Engineer: The target is the PrcB C-terminal domain from Marininema, and the binder is a nanobody facing its strands and adjoining loops.

The target sequence is: MVSGSDRPSYRLISRGGEKQFHTSILEWVSSAKKERGVHVKEYEGFHYLLIAAGMKPNPGYRLVIEQVREDTVYIRELPPSEGMMTPQVVTYPYLLLRGKGSPPEVLDSITGKQITPSGPDP

The starting nanobody is: QVQLVESGGGLVQAGGSLRLSCVVSGSVSGVDSMGWYRQAPGKQRELVAAIYSDGLIYYVDSVKGRFTISKDNAKKTVYLQMNSLKPEDTADYFCNLLLVGYGLRQVWGQGTQVTVSS

In silico complex, binder last:
Amino acid sequence: MVSGSDRPSYRLISRGGEKQFHTSILEWVSSAKKERGVHVKEYEGFHYLLIAAGMKPNPGYRLVIEQVREDTVYIRELPPSEGMMTPQVVTYPYLLLRGKGSPPEVLDSITGKQITPSGPDP
Amino acid sequence: QVQLVESGGGLVQAGGSLRLSCVVSGSVSGVDSMGWYRQAPGKQRELVAAIYSDGLIYYVDSVKGRFTISKDNAKKTVYLQMNSLKPEDTADYFCNLLLVGYGLRQVWGQGTQVTVSS
């Protein structure tokens, strides 16, 4: 049995709104987050994996990592909590991962299906 | 090395209460979430409640209003207060951490059994 545990691991570097990105990554995130799906960009030897929920009607929606297995990340979209006050401002929730080597597969934890990219590669 | 030890499970009558504790030991870096999962015999493990690093708290619908997750950072402990227990809550309950500082990974405890009798 071949072990995949020796491959570099991907790290979660943003739950949105972070300032730790190079300008090229910031511009890519600003565009890619608007389309639901998984987006990949290579920059300076790293793979950046953007998991985008797409457009949401308010800031109460969140993407979370629910489970991690070998080379698979299960994500879940959480609606606003009951009783949470949410302004009616459109948001684009996302998670940003960075790493080297083959990126993990990203699945919806409820359906077990891939989060289908909707747009062409940048 | 991070380890999780759950306690507080047991046998309780329907309508009763239990408080689960999960003590986190070892060096912990990059915690994204702390949570409780449960697994009944023959069923898939399900997320029951979680606290995320930004303060967001999640509960599965079947426990809302009955269960409360909390943490005590000084004691490095996560709690699950379970009130108004039902036979359907019978399961093995597992504490979980999601770590993001050195690659994505989860740490699980060995679990504590909760049995709710009618």

How do they meet?

Analyst: The structures are predicted, and every verdict on binding is computed from them rather than measured. Numbering runs sequentially along each chain, not by an antibody scheme.

The binder's Asp32 in CDR1 and Asp54 in CDR2 form salt bridges with target Arg15 and Arg62, respectively. CDR2 also covers target Val64, Arg76 and Leu78. CDR3 runs along target Tyr10 to Leu12 and rests against the hydrophobic target residues Ile65, Val68 and Leu97.

Engineer: The first candidate changes the binder's Tyr52 to Thr and Leu104 to Met. Is it tighter or looser than the start?

Analyst: Far looser, by prediction, so neither edit stays. Tyr52 lies against target Val64, while Leu104 makes a backbone hydrogen bond with target Tyr10 and nestles among target Ile65, Val68 and Leu97. The edited binder cannot be placed reliably, and neither edit can be blamed alone.

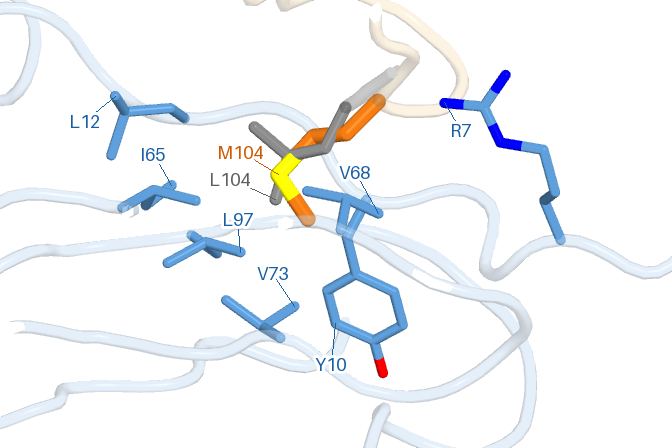
Leu104 to Met, with the old side chain gray, the new one orange and target residues blue, including Tyr10, Ile65, Val68 and Leu97. These views use one predicted model apiece and draw its polar contacts as dashes; the text counts only contacts that most of the models share.

Engineer: Were the binder to carry Tyr58 to Thr in CDR2, how would it fare?

Analyst: Likely on par with the start, which we keep. Tyrosine hydrogen-bonds to target Arg76 and leans on both it and target Leu78. The smaller threonine retains only the Leu78 contact, suggesting that the hydrogen bond contributes little.

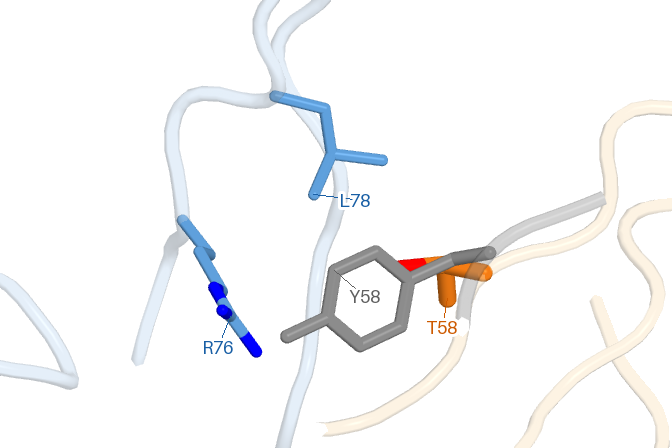
Tyr58 to Thr beside target Arg76 and Leu78.

Engineer: Does Tyr52 to Leu with Asp54 to Gln improve binding?

Analyst: No, a large regression is predicted, and both are dropped. The pair removes the ring on target Val64 and the charge paired with target Arg62. No dependable bound arrangement emerges to show what the replacements do.

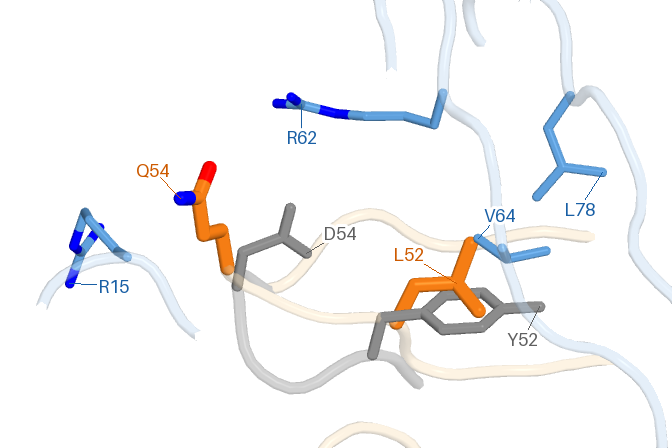
Tyr52 to Leu and Asp54 to Gln with target Arg15, Arg62, Val64 and Leu78.

Engineer: Is the Tyr58 to Arg candidate a tighter or a looser binder?

Analyst: Tighter in the prediction, and it becomes the best design so far. Arginine still lies against target Arg76 and Leu78, and adds a salt bridge to target Glu66, which plausibly outweighs the like charge of Arg76 nearby. In CDR3, the binder's Val100 also gains a backbone hydrogen bond with target Leu12.

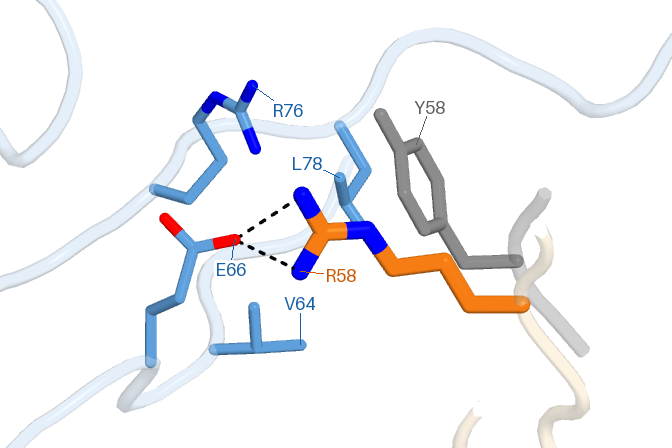
Tyr58 to Arg among target Val64, Glu66, Arg76 and Leu78.

Engineer: How would that design fare with Val100 to Ile?

Analyst: Likely worse, so valine stays. Isoleucine still touches target Leu12, but the backbone hydrogen bond to it disappears. A bulkier beta-branched side chain may hold the backbones apart.

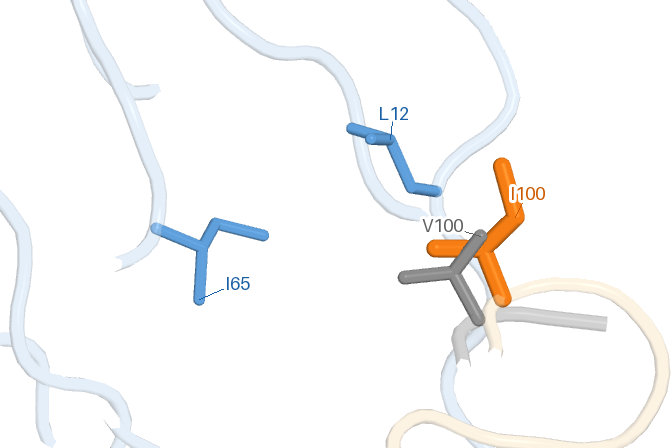
Val100 to Ile beside target Leu12 and Ile65.

Engineer: Is Tyr52 to Gly with Ser53 to Gln an improvement?

Analyst: No, predicted binding is neither better nor worse, and the pair is not kept. Glycine gives up target Val64, while glutamine settles against target Arg15, which serine only grazes. The binder's Arg58 picks up Val64, losing its bridge to target Glu66 but escaping the charge of target Arg76. These exchanges may cancel out.

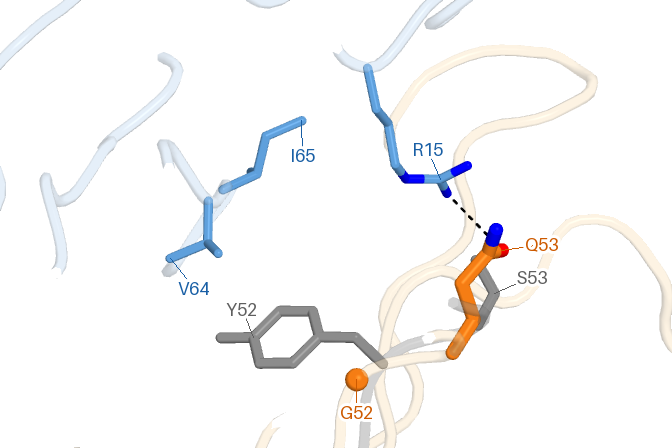
Tyr52 to Gly and Ser53 to Gln with target Arg15, Val64 and Ile65.

Engineer: Does Tyr102 to Glu in CDR3 make binding tighter or looser?

Analyst: Neither; predicted affinity matches the best design so far, which stands. Tyrosine has no consistent contact, and glutamate only brushes target Arg11. The charges are complementary, but no salt bridge forms.

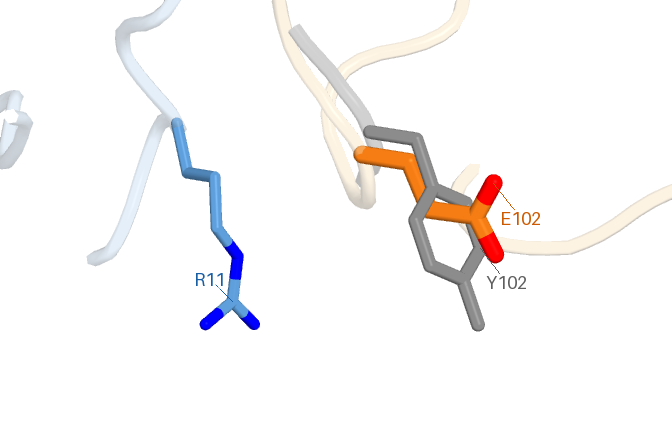
Tyr102 to Glu near target Arg11.

Engineer: Were the binder to carry Gly103 to Leu, how would it do?

Analyst: Likely worse, so glycine remains. It skims the target from Pro8 to Arg11. Leucine presses on target Ser9, but the binder's Val100 loses its backbone hydrogen bond to target Leu12. Glycine's small size or flexibility may help CDR3 lie close to that strand.

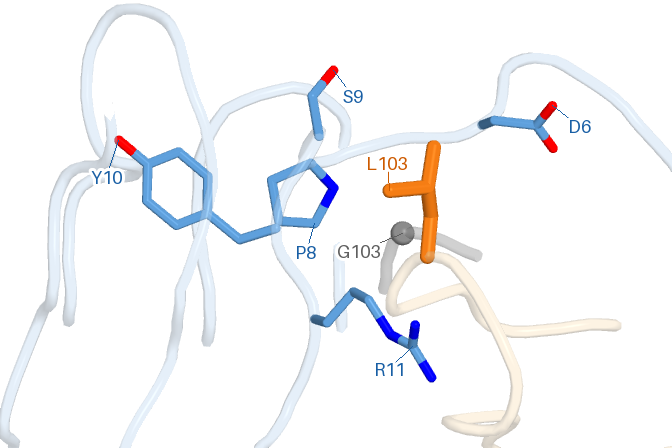
Gly103 to Leu alongside target Pro8, Ser9, Tyr10 and Arg11.

Engineer: Does Val100 to Leu with Tyr102 to Glu represent an improvement?

Analyst: Yes, a predicted improvement, and both edits carry forward. Leu100 keeps the backbone bond and side-chain contact with target Leu12 and also reaches target Ile65. The binder's Leu104 trades Ile65 for target Tyr10, and its Gln106 comes off target Gln67. Glu102 only grazes target Ser9 and Arg11 and makes no difference alone, so leucine, which branches farther from the backbone than valine or isoleucine, is the likelier contributor.

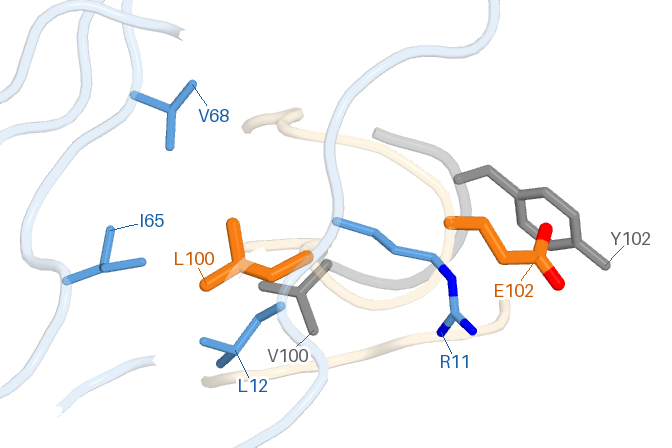
Val100 to Leu and Tyr102 to Glu with target Arg11, Leu12, Ile65 and Val68.

Engineer: How would Leu98 to Tyr with Gly103 to Tyr fare against that design?

Analyst: Likely far worse, and both are discarded. Leu98 sits on target Ile65 and Val68, and Gly103 passes lightly over target Ser9 to Arg11. Large rings could crowd CDR3 at either place, but there is no trustworthy model of this complex to confirm it.

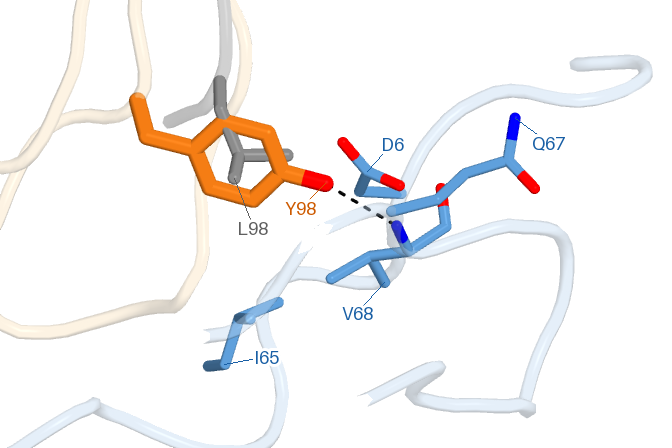
Leu98 to Tyr near target Ile65, Gln67 and Val68.

Engineer: With Leu56 to Ile and Arg58 to Tyr, both in CDR2, is binding tighter or looser?

Analyst: Looser, as modelled, so neither is adopted. Either side chain at 56 rests on target Arg62. Tyr58 keeps target Leu78 but exchanges the salt bridge with target Glu66 for a hydrogen bond to target Arg76. That fits the earlier advantage of arginine, though Ile56 may contribute.

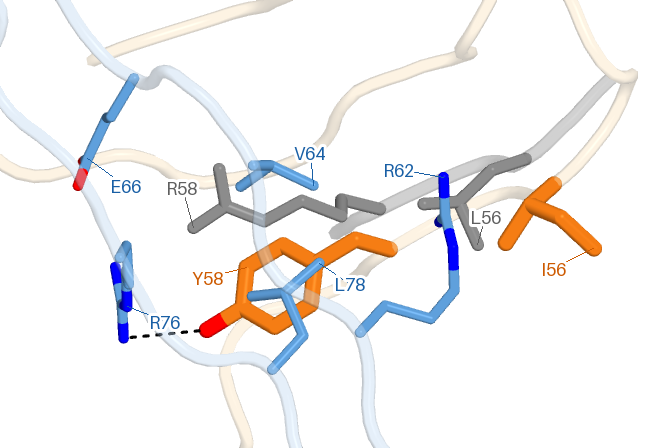
Arg58 to Tyr and Leu56 to Ile with target Arg62, Glu66, Arg76 and Leu78.

Engineer: Does Ser53 to Thr improve binding?

Analyst: No, computed binding is about the same, and serine stays. Threonine turns a glancing contact with target Arg15 into a hydrogen bond. Such bonds compete with water, which may explain the lack of benefit.

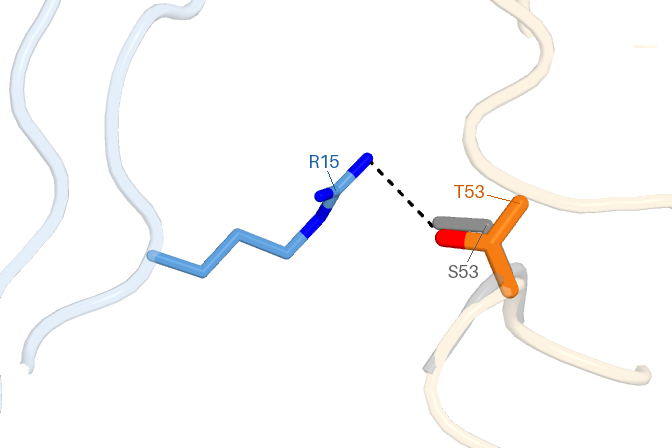
Ser53 to Thr beside target Arg15.

Engineer: Suppose the binder carries Leu56 to Val and Leu100 to Arg. How does it fare?

Analyst: Likely worse, so both leucines remain. Valine still touches target Arg62. Arg100 keeps its backbone bond and contact with target Leu12, but leaves target Ile65 for target Ser14. The binder's Gly101 loses its hydrogen bond to target Arg11, and its Leu104 shifts from target Tyr10 and Leu97 to Ile65, among other rearrangements. A charge may suit this hydrophobic patch poorly, although the edits are not separated.

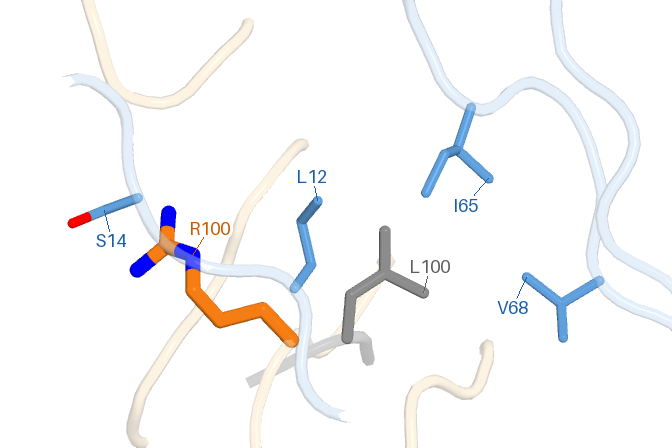
Leu100 to Arg among target Leu12, Ser14, Ile65 and Val68.

Engineer: Is a candidate with Gly30 to Asn in CDR1 and Arg58 to Tyr tighter or looser?

Analyst: Much looser, by prediction, and it is set aside. Position 30 has no lasting contact either way. Tyr58 touches target Leu78 but loses the bridge to target Glu66. CDR3 shifts too: Gln106 gains contact with target Glu66 and Gln67, while Leu100 loses target Ile65 and its backbone bond to target Leu12. The contacts do not reveal which edit causes that shift.

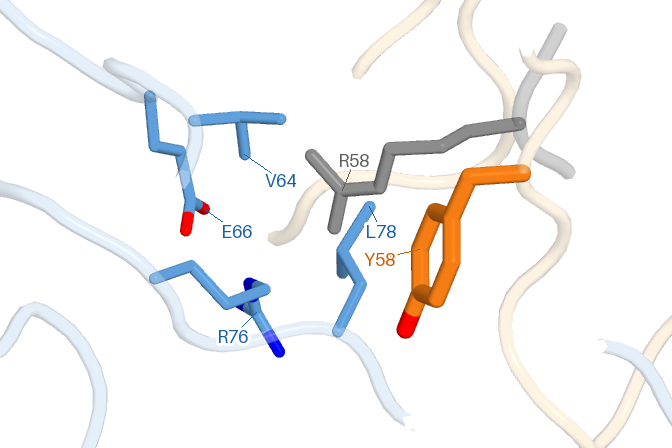
Arg58 to Tyr with target Val64, Glu66, Arg76 and Leu78.

Engineer: Is Asp54 to Gln by itself an improvement?

Analyst: No, expected binding is neither better nor worse, so aspartate stays. Glutamine gives up the salt bridge to target Arg62 and just brushes target Arg15. Elsewhere, the binder's Leu98 gains target Gln67, while its Asp32 and Gly101 lose their bonds to target Arg15 and Arg11. This tolerance hints that the earlier drop with Leu52 and Gln54 involves the leucine, though the surrounding design differs.

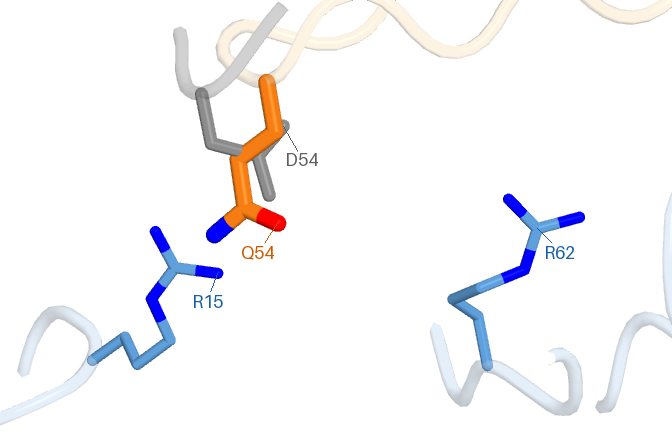
Asp54 to Gln with target Arg15 and Arg62.

Engineer: Were the binder to carry Val31 to Thr and Leu56 to Gly, how would it fare?

Analyst: Likely better, making this the best design so far. In CDR1, Thr31 meets target Ser14, where valine has no stable contact. Gly56 nearly lets go of target Arg62. The binder's Tyr52 gains target Leu78 as its Arg58 leaves it, its Leu98 moves from target Val68 to Glu66 and Gln67, and its Asp32 loses the bridge to target Arg15. A small polar residue may suit Ser14, and less bulk may let CDR2 resettle, but neither edit can take sole credit.

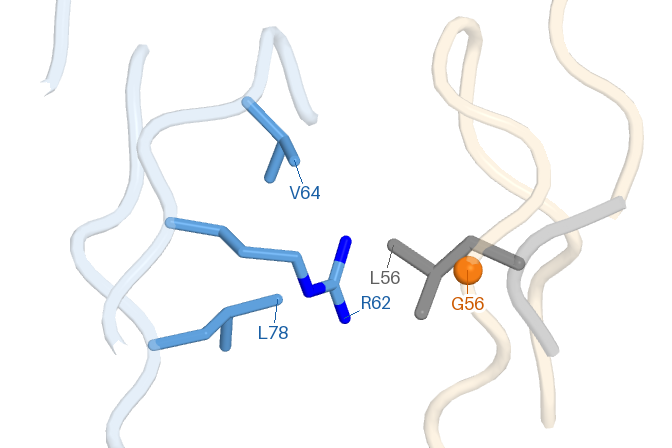
Leu56 to Gly near target Arg62, Val64 and Leu78.

Engineer: Does Ser53 to Arg improve on that?

Analyst: No, a regression is predicted, and serine is retained. Serine lightly touches target Leu12, whereas arginine finds no steady partner. The binder's Thr31 loses target Ser14, and its Gly103 loses a backbone hydrogen bond with target Tyr10. A long, positive side chain may be awkward near this arginine-rich surface.

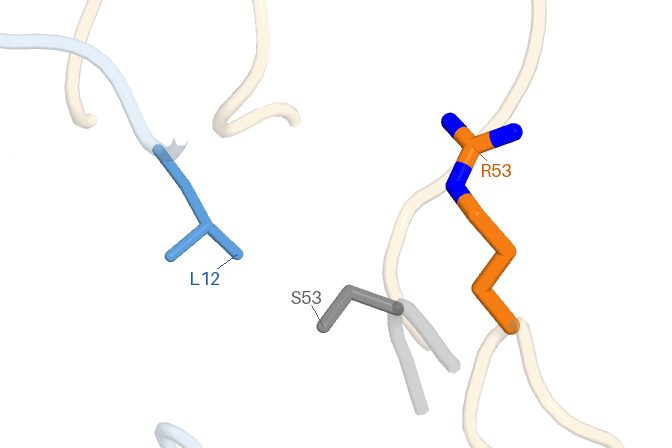
Ser53 to Arg near target Leu12.

Engineer: Which design comes out best overall?

Analyst: The one carrying Val31 to Thr, Leu56 to Gly, Tyr58 to Arg, Val100 to Leu and Tyr102 to Glu. It is predicted to bind far better than the start, with a confidently modelled interface.

Its sequence is: QVQLVESGGGLVQAGGSLRLSCVVSGSVSGTDSMGWYRQAPGKQRELVAAIYSDGGIRYVDSVKGRFTISKDNAKKTVYLQMNSLKPEDTADYFCNLLLLGEGLRQVWGQGTQVTVSS

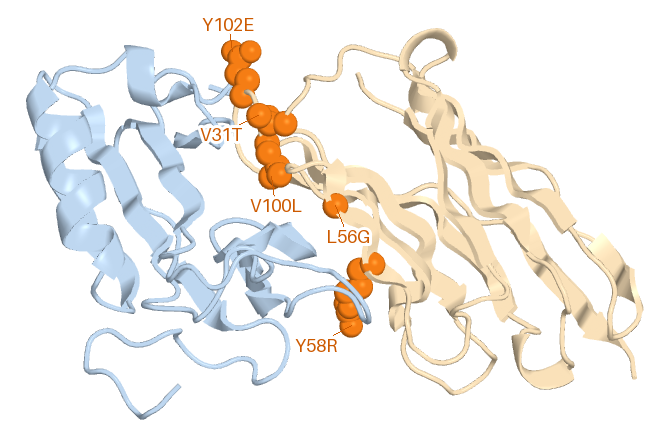
The whole final complex, with the target pale blue, the binder pale orange and side chains that differ from the start as orange spheres.

Engineer: What does this target want from a binder?

Analyst: The predictions favor a CDR3 that pairs backbone to backbone with the target, Leu100 with target Leu12 and Gly103 with target Tyr10. Hydrophobic side chains support it: Leu98 and Leu100 cover target Ile65, and Leu104 covers target Tyr10 and Leu97. The binder's Gln106 adds a hydrogen bond to the backbone of target Val68.

In CDR2, they favor arginine at 58, facing target Glu66. Tyr52 spans target Val64, Glu66 and Leu78, although glycine there is tolerated alongside Gln53. Glycine at 56 and threonine at CDR1 position 31 are favored as a pair. The Asp54 salt bridge appears dispensable, and position 102 accepts tyrosine or glutamate.

They disfavor isoleucine at 100, leucine at 103 and arginine at 53, each of which costs backbone pairing with the target. Arginine at 100, tyrosine at 98 or 103, threonine or leucine at 52, methionine at 104 and asparagine at 30 also merit caution, though that evidence comes only from paired edits.